# Side-chain substitutions in an antibody against a bacterial DUF4242 domain-containing protein

Target sequence: MKNFMVTHTLKSDEAMDAPFQALETMSEADIRGAMKNEKASFQMQWNAGKADKVMFCWWKAESPEAIVETLGDMAQLFDNDIREMPNVYDFKD

Starting antibody Fv, with heavy (HC) and light (LC) chains each numbered sequentially: VH: EVQLVQSGAEVKKPGSSVKVSCKASGYTSRYAFTSWVRQAPGQGLEWMGEIFHLLDATYYAQKFQGRVTITADESTSTAYMELSSLRSEDTAVYYCARKKLWAGALNYWGQGTLVTVSS VL: NFMLTQPHSVSESPGKTVTISCTRSSGSISSASVQWYQQRPGSAPTTVIYRGKNRPSGVPDRFSGSIDSSSNSASLTISGLKTEDEADYYCQSYDYTRKIGVFGGGTKLTVL

A model of the two together, with the target as the first chain:
């Protein structure tokens, strides 16, 4: 598994509510189950709120294709910039 | 909670077109896809294409590109599939099926529409 | 584009276990995009597995799905076979780069 940073940019204002609409009807367990499989695992997301249209997501995955496939239909809402991040400096505490 | 009702069986001649309708009733949402899947007699399921209702985005299997057109009328909650330049090999039951965003699977299916193409 | 290959038919006795394979011809298979449908004669298909391993509400837990990366295949396993399980079974996947769906050729399950 490699580290990826995915920048999601919403394609349009019409698409803006779709991620939140889909997630309002799903339990936390369902959401977690949909974002993890044998080839990709969603780790963390940062966003500045709905109006920003941009989300940053950390994934562990085998490939960019595995991330897109795991996102499934939701990938259609975004322009997705997927970058491998082989260098990590962890200053958390 | 969503029911899909398709238009009735049709008999068509080679070279003509057919347009099959698929009306959704009950609770519906724009955060969904309508897919068209056909099945020739004694054969398997064949994915033809779909429309994403939120964005009116359409996608077609390469085999049908140029012959199939999928549309939707939001005011009547009806999707349409039109197949042109019909051949005898196009004789099949045509299903519409609906998938909610993030559902993963086509969970709602119409009853099917038999289209027979014969001379 | 890729193809999904299934055995044409399988059979097994009531109470036993059957496994139906679904092999992807190119590109790596992922459970994220694999669905299984059951179809009885004269009826529309119904979902028995989605996203490779998940059962919809109402599907018995004797239905299960799995992935084998070494053979590039998905499997539907039905344990405790019942005569009512006799049907055609289809695997289905998506190519999310091209936004197209793909069905396997289907497998006729006979319960003897």
């Amino acid at each position: 598994m490699k580290n990826f940073m995915v920048t999601h940019t919403l394609k349009s204002d019409e698409a803006m509510d779709a991620p939140f609409q889909a997630l309002e009807t799903m339990s936390e367990a369902d959401i977690r189950g949909a974002m993890k499989n044998e080839k990709a695992s969603f780790q963390m997301q940062w966003n500045a709120g709905k109006a920003d249209k941009v989300m940053f997501c950390w994934w562990k995955a085998e490939s960019p294709e595995a991330i897109v496939e795991t996102l499934g239909d939701m990938a259609q809402l975004f322009d997705n910039d997927i970058r491998e991040m082989p260098n990590v400096y962890d200053f958390k505490d | 909670e969503v029911q899909l009702v398709q238009s009735g069986a049709e008999v068509k001649k080679p070279g003509s077109s057919v347009k099959v309708s698929c009306k959704a009733s009950g609770y519906t949402s724009r955060y969904a896809f309508t897919s068209w899947v056909r099945q020739a007699p004694g054969q398997g399921l064949e994915w033809m294409g779909e429309i994403f209702h939120l964005l009116d985005a359409t996608y077609y299997a390469q085999k049908f590109q140029g012959r199939v057109t999928i549309t939707a009328d939001e005011s009547t909650s009806t999707a349409y599939m039109e197949l042109s330049s019909l051949r005898s090999e196009d004789t099949a039951v045509y299903y519409c099926a609906r998938k909610k965003l993030w559902a993963g699977a086509l969970n709602y299916w119409g009853q099917g529409t038999l289209v027979t193409v014969s001379s | 584009n890729f193809m999904l290959t299934q055995p044409h038919s399988v059979s097994e006795s009531p109470g036993k276990t059957v496994t139906i394979s679904c092999t992807r011809s190119s590109g790596s298979i992922s459970s994220a995009s694999v669905q299984w449908y059951q179809q009885r004669p004269g009826s529309a298909p119904t979902t028995v597995i989605y996203r490779g391993k998940n059962r919809p509400s109402g599907v018995p837990d004797r239905f299960s799905g799995s992935i084998d990366s070494s053979s590039n295949s998905a499997s539907l396993t039905i344990s405790g076979l019942k005569t009512e399980d006799e049907a055609d079974y289809y695997c289905q996947s998506y190519d999310y780069t091209r936004k197209i769906g793909v069905f396997g050729g289907g497998t006729k399950l006979t319960v003897l």

Every structure, gain, loss and neutral effect described here was computed rather than measured.

## Mutant 1

HC Phe52→Asn replaced a ring that rested against target Leu77. The mutant underperformed in silico, so the starting design remained the template. Asn52 hydrogen-bonded to target Gln76 but left Leu77, suggesting that a polar bond could not make up for the hydrophobic contact.

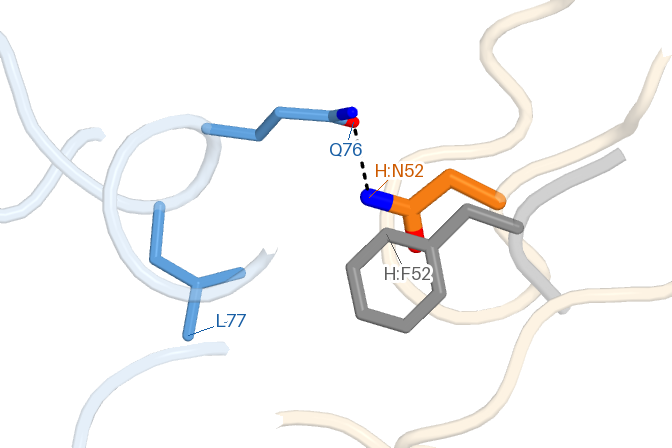
HC Phe52→Asn beside target Gln76 and Leu77, with the old side chain gray, the new one orange and target residues blue. These views use one predicted model apiece and draw its polar contacts as dashes; the discussion ignores those that don't recur across predictions.

## Mutant 2

HC Ser29→Asn, Leu55→Phe and Gly104→Ser came together. Only Leu55 had touched the target, grazing Ser12, Glu14 and Gln76. The combination was predicted to be advantageous and became the template. HC Phe55 lay against target Lys11, HC Asn29 brushed target Gln21, and HC Ser104 made no lasting contact. Elsewhere, HC Leu54 reached target Ala15, and LC Lys53 paired with target Glu38. The broader interface may have helped, though no substitution could be credited alone.

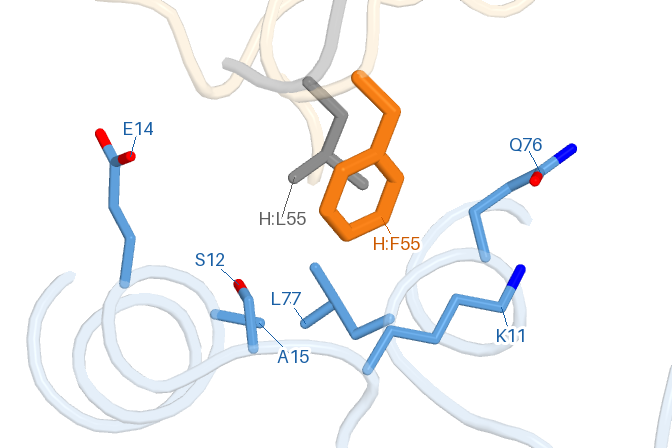
HC Leu55→Phe with target residues including Lys11, Ser12, Glu14 and Gln76.

## Mutant 3

HC Tyr31→Phe accompanied HC Leu101→Ile. The tyrosine had touched target Ala18 and Gln21 and hydrogen-bonded to the Glu14 backbone; the leucine had met target Asp73, Met74 and Leu77. This mutant outperformed the template in silico and replaced it. Phe31 lost the hydrogen bond but lay along target Glu14, Asp17, Ala18 and Gln21, while the isoleucine kept the same partners. The ring may have fitted that helix better, although either substitution could have contributed.

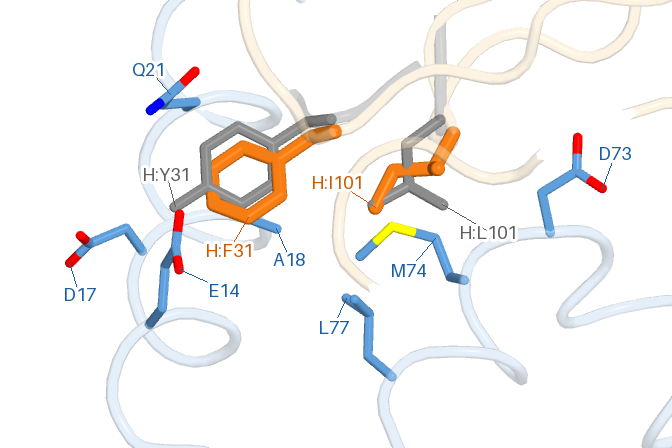
HC Tyr31→Phe and Leu101→Ile with target Glu14, Asp17, Ala18, Gln21, Asp73, Met74 and Leu77.

## Mutant 4

LC Ser33→Thr added a methyl group to a residue hydrogen-bonded to target Glu69. It was predicted to be tolerated, with no clear gain, and was not kept. Threonine still touched Glu69 without the hydrogen bond, suggesting that this bond contributed little.

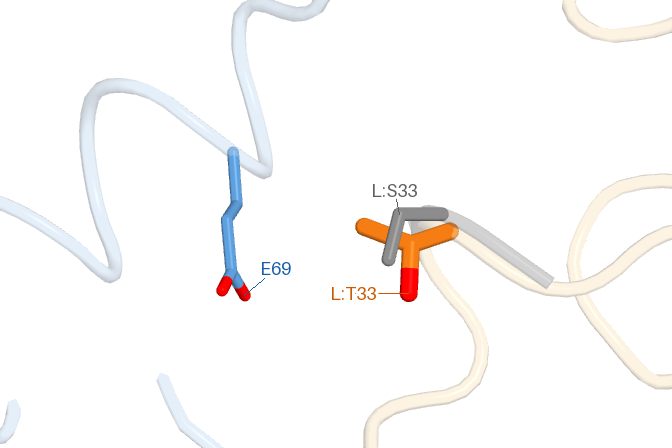
LC Ser33→Thr beside target Glu69.

## Mutant 5

LC Ser28→Glu changed a residue that hydrogen-bonded to target Lys39 through both backbone and side chain. Predicted to be damaging, it was dropped. The glutamate formed a salt bridge with Lys39 but approached target Glu62, and LC Lys53 lost its bridge to target Glu38. Repulsion and disturbed neighbors probably outweighed the new pairing.

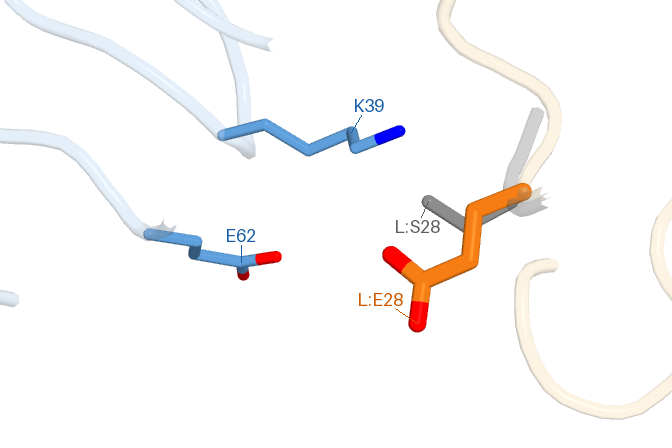
LC Ser28→Glu with target Lys39 and Glu62.

## Mutant 6

HC Trp102→Tyr was paired with LC Ser33→Lys. The tryptophan had covered target Gln21, Ala22 and Met26 and hydrogen-bonded to Thr25; the serine had bonded to target Glu69. The pair underperformed the template in silico. The tyrosine missed Thr25, the lysine turned to the backbone of target Ala34 and Thr70, and LC Ser31 lost its hydrogen bonds to target Glu38. Either substitution might have been responsible.

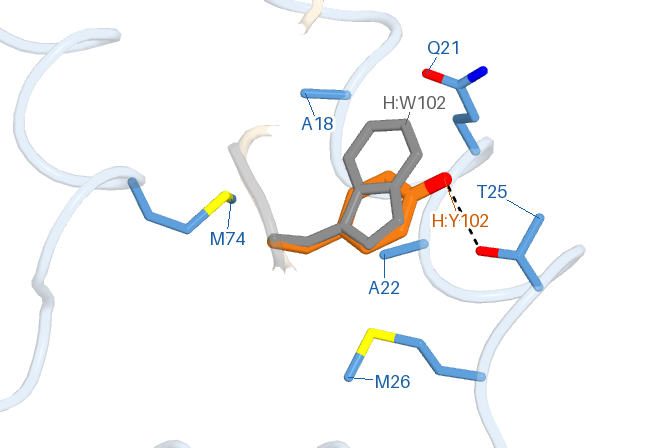
HC Trp102→Tyr with target residues including Gln21, Thr25, Met26 and Met74.

## Mutant 7

HC Arg30→Gly removed a side chain salt-bridged to target Glu14. The effect was predicted to be damaging, and the template stood. Glycine made no persistent contact, so the cost likely came from the lost charge pair, perhaps compounded by a looser loop.

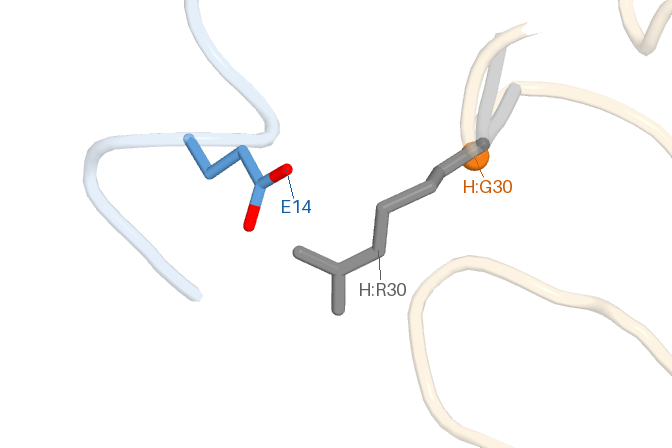
HC Arg30→Gly beside target Glu14.

## Mutant 8

LC Tyr94→Lys altered a CDR-L3 residue that had no stable contact with the target. The mutant outperformed in silico and became the template. Lys94 formed a salt bridge with target Asp73, and HC Trp102 gained contact with target Ala18 and Met74. Extra positive charge plausibly suited the aspartate, which now also lay near acidic HC Glu50.

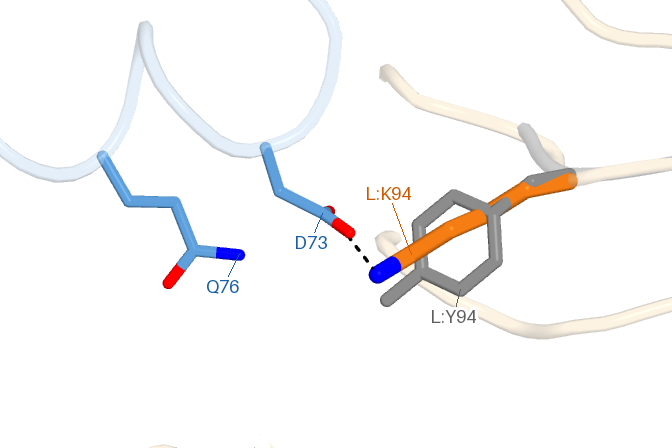
LC Tyr94→Lys with target Asp73 and Gln76.

## Mutant 9

HC Trp102→Pro, LC Ser28→Asp and LC Lys94→Gln changed residues that had engaged, respectively, the target's surface around Met26, its Lys39 and its Asp73. Together they were predicted to be severely damaging. The antibody could not be placed reliably on the target, so no contacts could explain the result. Losing the large ring and the salt bridge were plausible causes.

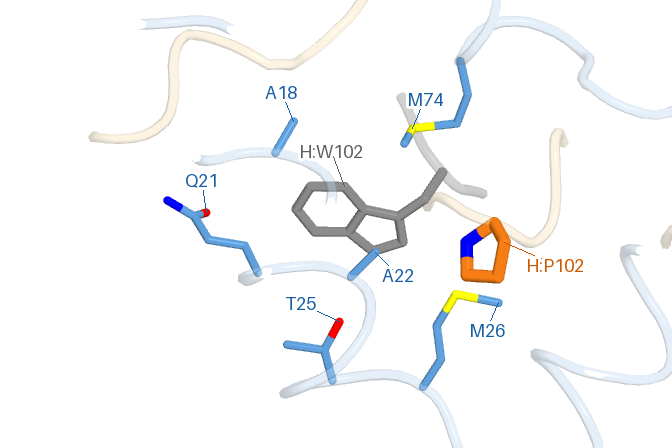
HC Trp102→Pro, laid onto the template's pose, with target residues including Ala22, Thr25 and Met26.

## Mutant 10

HC Lys99→Met joined LC Arg51→Tyr and LC Tyr96→Phe. The lysine had paired with target Asp73 and the arginine with target Asp30, while the tyrosine had rested on target Glu69, Gly72 and Asp73. In silico, the mutant underperformed by a wide margin. LC Phe96 preserved its contacts, but both salt bridges vanished, making the lost charges the likelier cause.

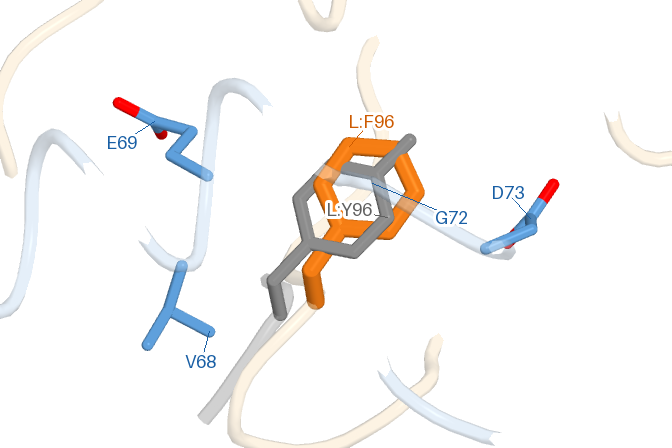
LC Tyr96→Phe with target Val68, Glu69, Gly72 and Asp73.

## Mutant 11

LC Arg51→Pro was made alone. The arginine had touched target Ala34 and held target Asp30 by a salt bridge and a hydrogen bond to its backbone. The substitution was predicted to be highly damaging. Proline made no sustained contact, and LC Tyr50 also let go of target Asp30. The arginine appeared to anchor this patch, although proline may also have distorted the loop.

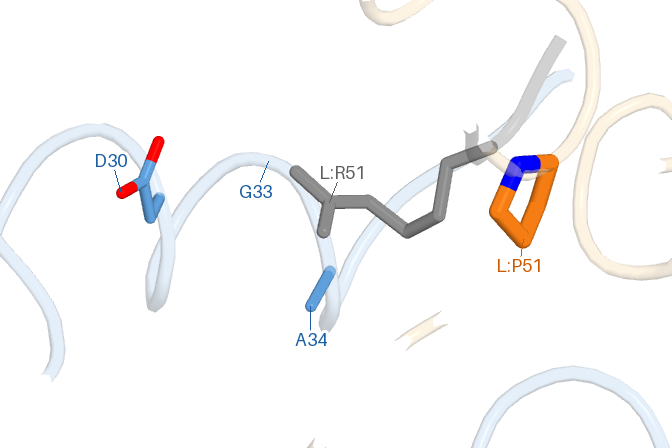
LC Arg51→Pro with target Asp30, Gly33 and Ala34.

## Mutant 12

HC Ile101→His and Trp102→Met changed adjacent CDR-H3 residues. The isoleucine had touched target Asp73, Met74 and Leu77, and the tryptophan had spanned target Ala18 to Met26, plus Met74. The mutant greatly underperformed in silico. Histidine moved to target Met26 and Asp30, and the new methionine to target Asp73 and Met74, suggesting that the loop had rearranged and lost its hydrophobic fit.

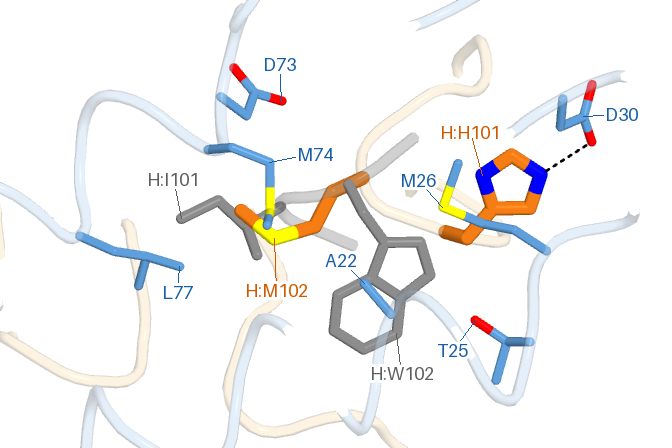
HC Ile101→His and Trp102→Met with target residues including Met26, Asp30, Asp73 and Met74.

## Mutant 13

LC Ser28→Lys and LC Lys99→Gly replaced residues that had contacted target Lys39 and Gln76, respectively. The pair was predicted to be strongly damaging. Although LC Lys28 formed a salt bridge with target Glu62, the glycine lost contact and HC Tyr59 no longer leaned on target Gln76. Uncovering that glutamine may have been costly, but the effects were not separated.

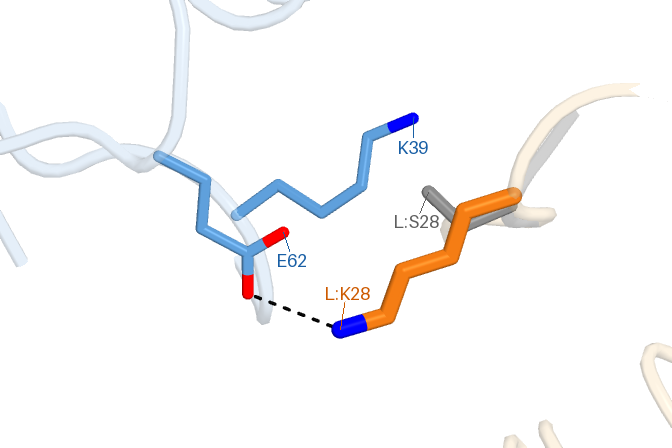
LC Ser28→Lys with target Lys39 and Glu62.

## Mutant 14

HC Lys99→Arg and LC Ala32→Met enlarged two side chains. The lysine had paired with target Asp73, and the alanine had sat against target Asn37 and Glu69. This mutant underperformed heavily in silico. Arginine kept the salt bridge, but methionine only grazed Glu69, and HC Phe52 and Tyr59 lost interactions with target Gln76. Added bulk at either site may have shifted the interface.

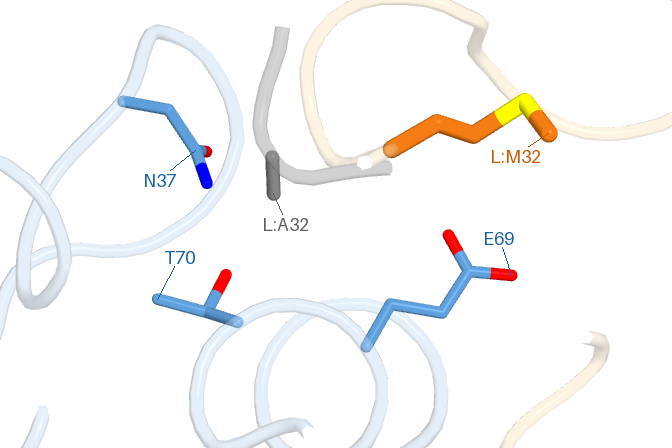
LC Ala32→Met with target Asn37, Glu69 and Thr70.

## Mutant 15

HC Ala32→Tyr put a ring at a position lacking regular target contact. The predicted effect was neutral, and the template was retained. Tyrosine did not engage the target either, which probably explained the tolerance.

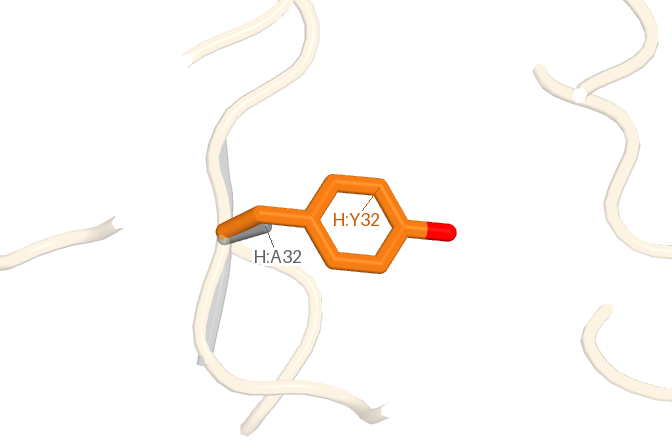
HC Ala32→Tyr, with no target residue near enough to draw.

## Mutant 16

HC Trp102→Ile and LC Arg51→Lys changed the residues bonded to target Thr25 and Asp30, respectively. They were predicted to be very damaging and were discarded. Isoleucine retained target Ala22, Met26 and Met74 but lost Ala18, Gln21 and Thr25. Lysine bonded to the backbone of target Ala34 and left Asp30. Preserving hydrophobicity and charge was apparently insufficient without the original shapes.

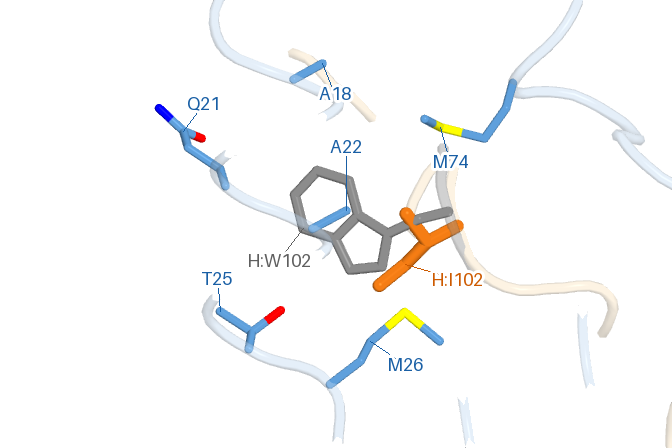
HC Trp102→Ile with target Ala18, Gln21, Ala22, Thr25, Met26 and Met74.

## The final design and what the predictions favored

Mutant 8 was the best overall and far outperformed the starting design in silico. It carried HC Ser29→Asn, Tyr31→Phe, Leu55→Phe, Leu101→Ile and Gly104→Ser, plus LC Tyr94→Lys.

Final sequence: VH: EVQLVQSGAEVKKPGSSVKVSCKASGYTNRFAFTSWVRQAPGQGLEWMGEIFHLFDATYYAQKFQGRVTITADESTSTAYMELSSLRSEDTAVYYCARKKIWASALNYWGQGTLVTVSS VL: NFMLTQPHSVSESPGKTVTISCTRSSGSISSASVQWYQQRPGSAPTTVIYRGKNRPSGVPDRFSGSIDSSSNSASLTISGLKTEDEADYYCQSKDYTRKIGVFGGGTKLTVL

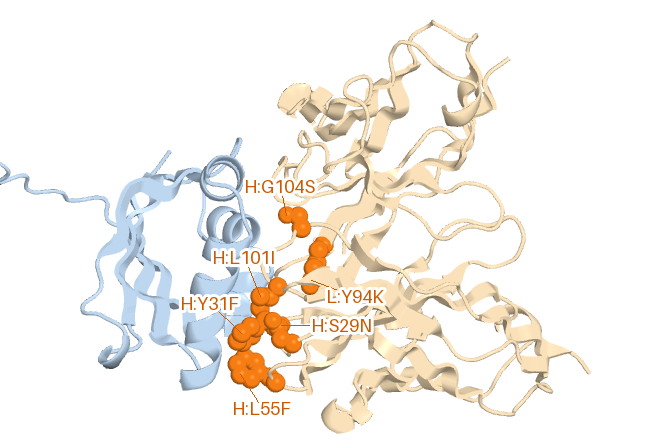
The final complex, with the target pale blue, the binder pale orange and side chains differing from the start as orange spheres.

The predictions favored positive side chains facing the target's acidic residues: HC Arg30 at target Glu14, LC Arg51 at target Asp30, and LC Lys94 at target Asp73, each supported by a lone substitution. HC Lys99 shared that last aspartate.

They also favored hydrophobic cover for the target's helices, with HC Phe52 against target Leu77. On the less direct evidence of combined substitutions, this extended to HC Phe31, Ile101 and especially Trp102, since every mutant replacing the tryptophan underperformed.

Small residues appeared preferable at LC positions 28 and 32, although only Ser28→Glu was tested alone. The predictions argued against removing the anchoring charges, shrinking the contacting rings, placing proline in contact loops, or gaining a polar bond at the expense of neighboring contacts.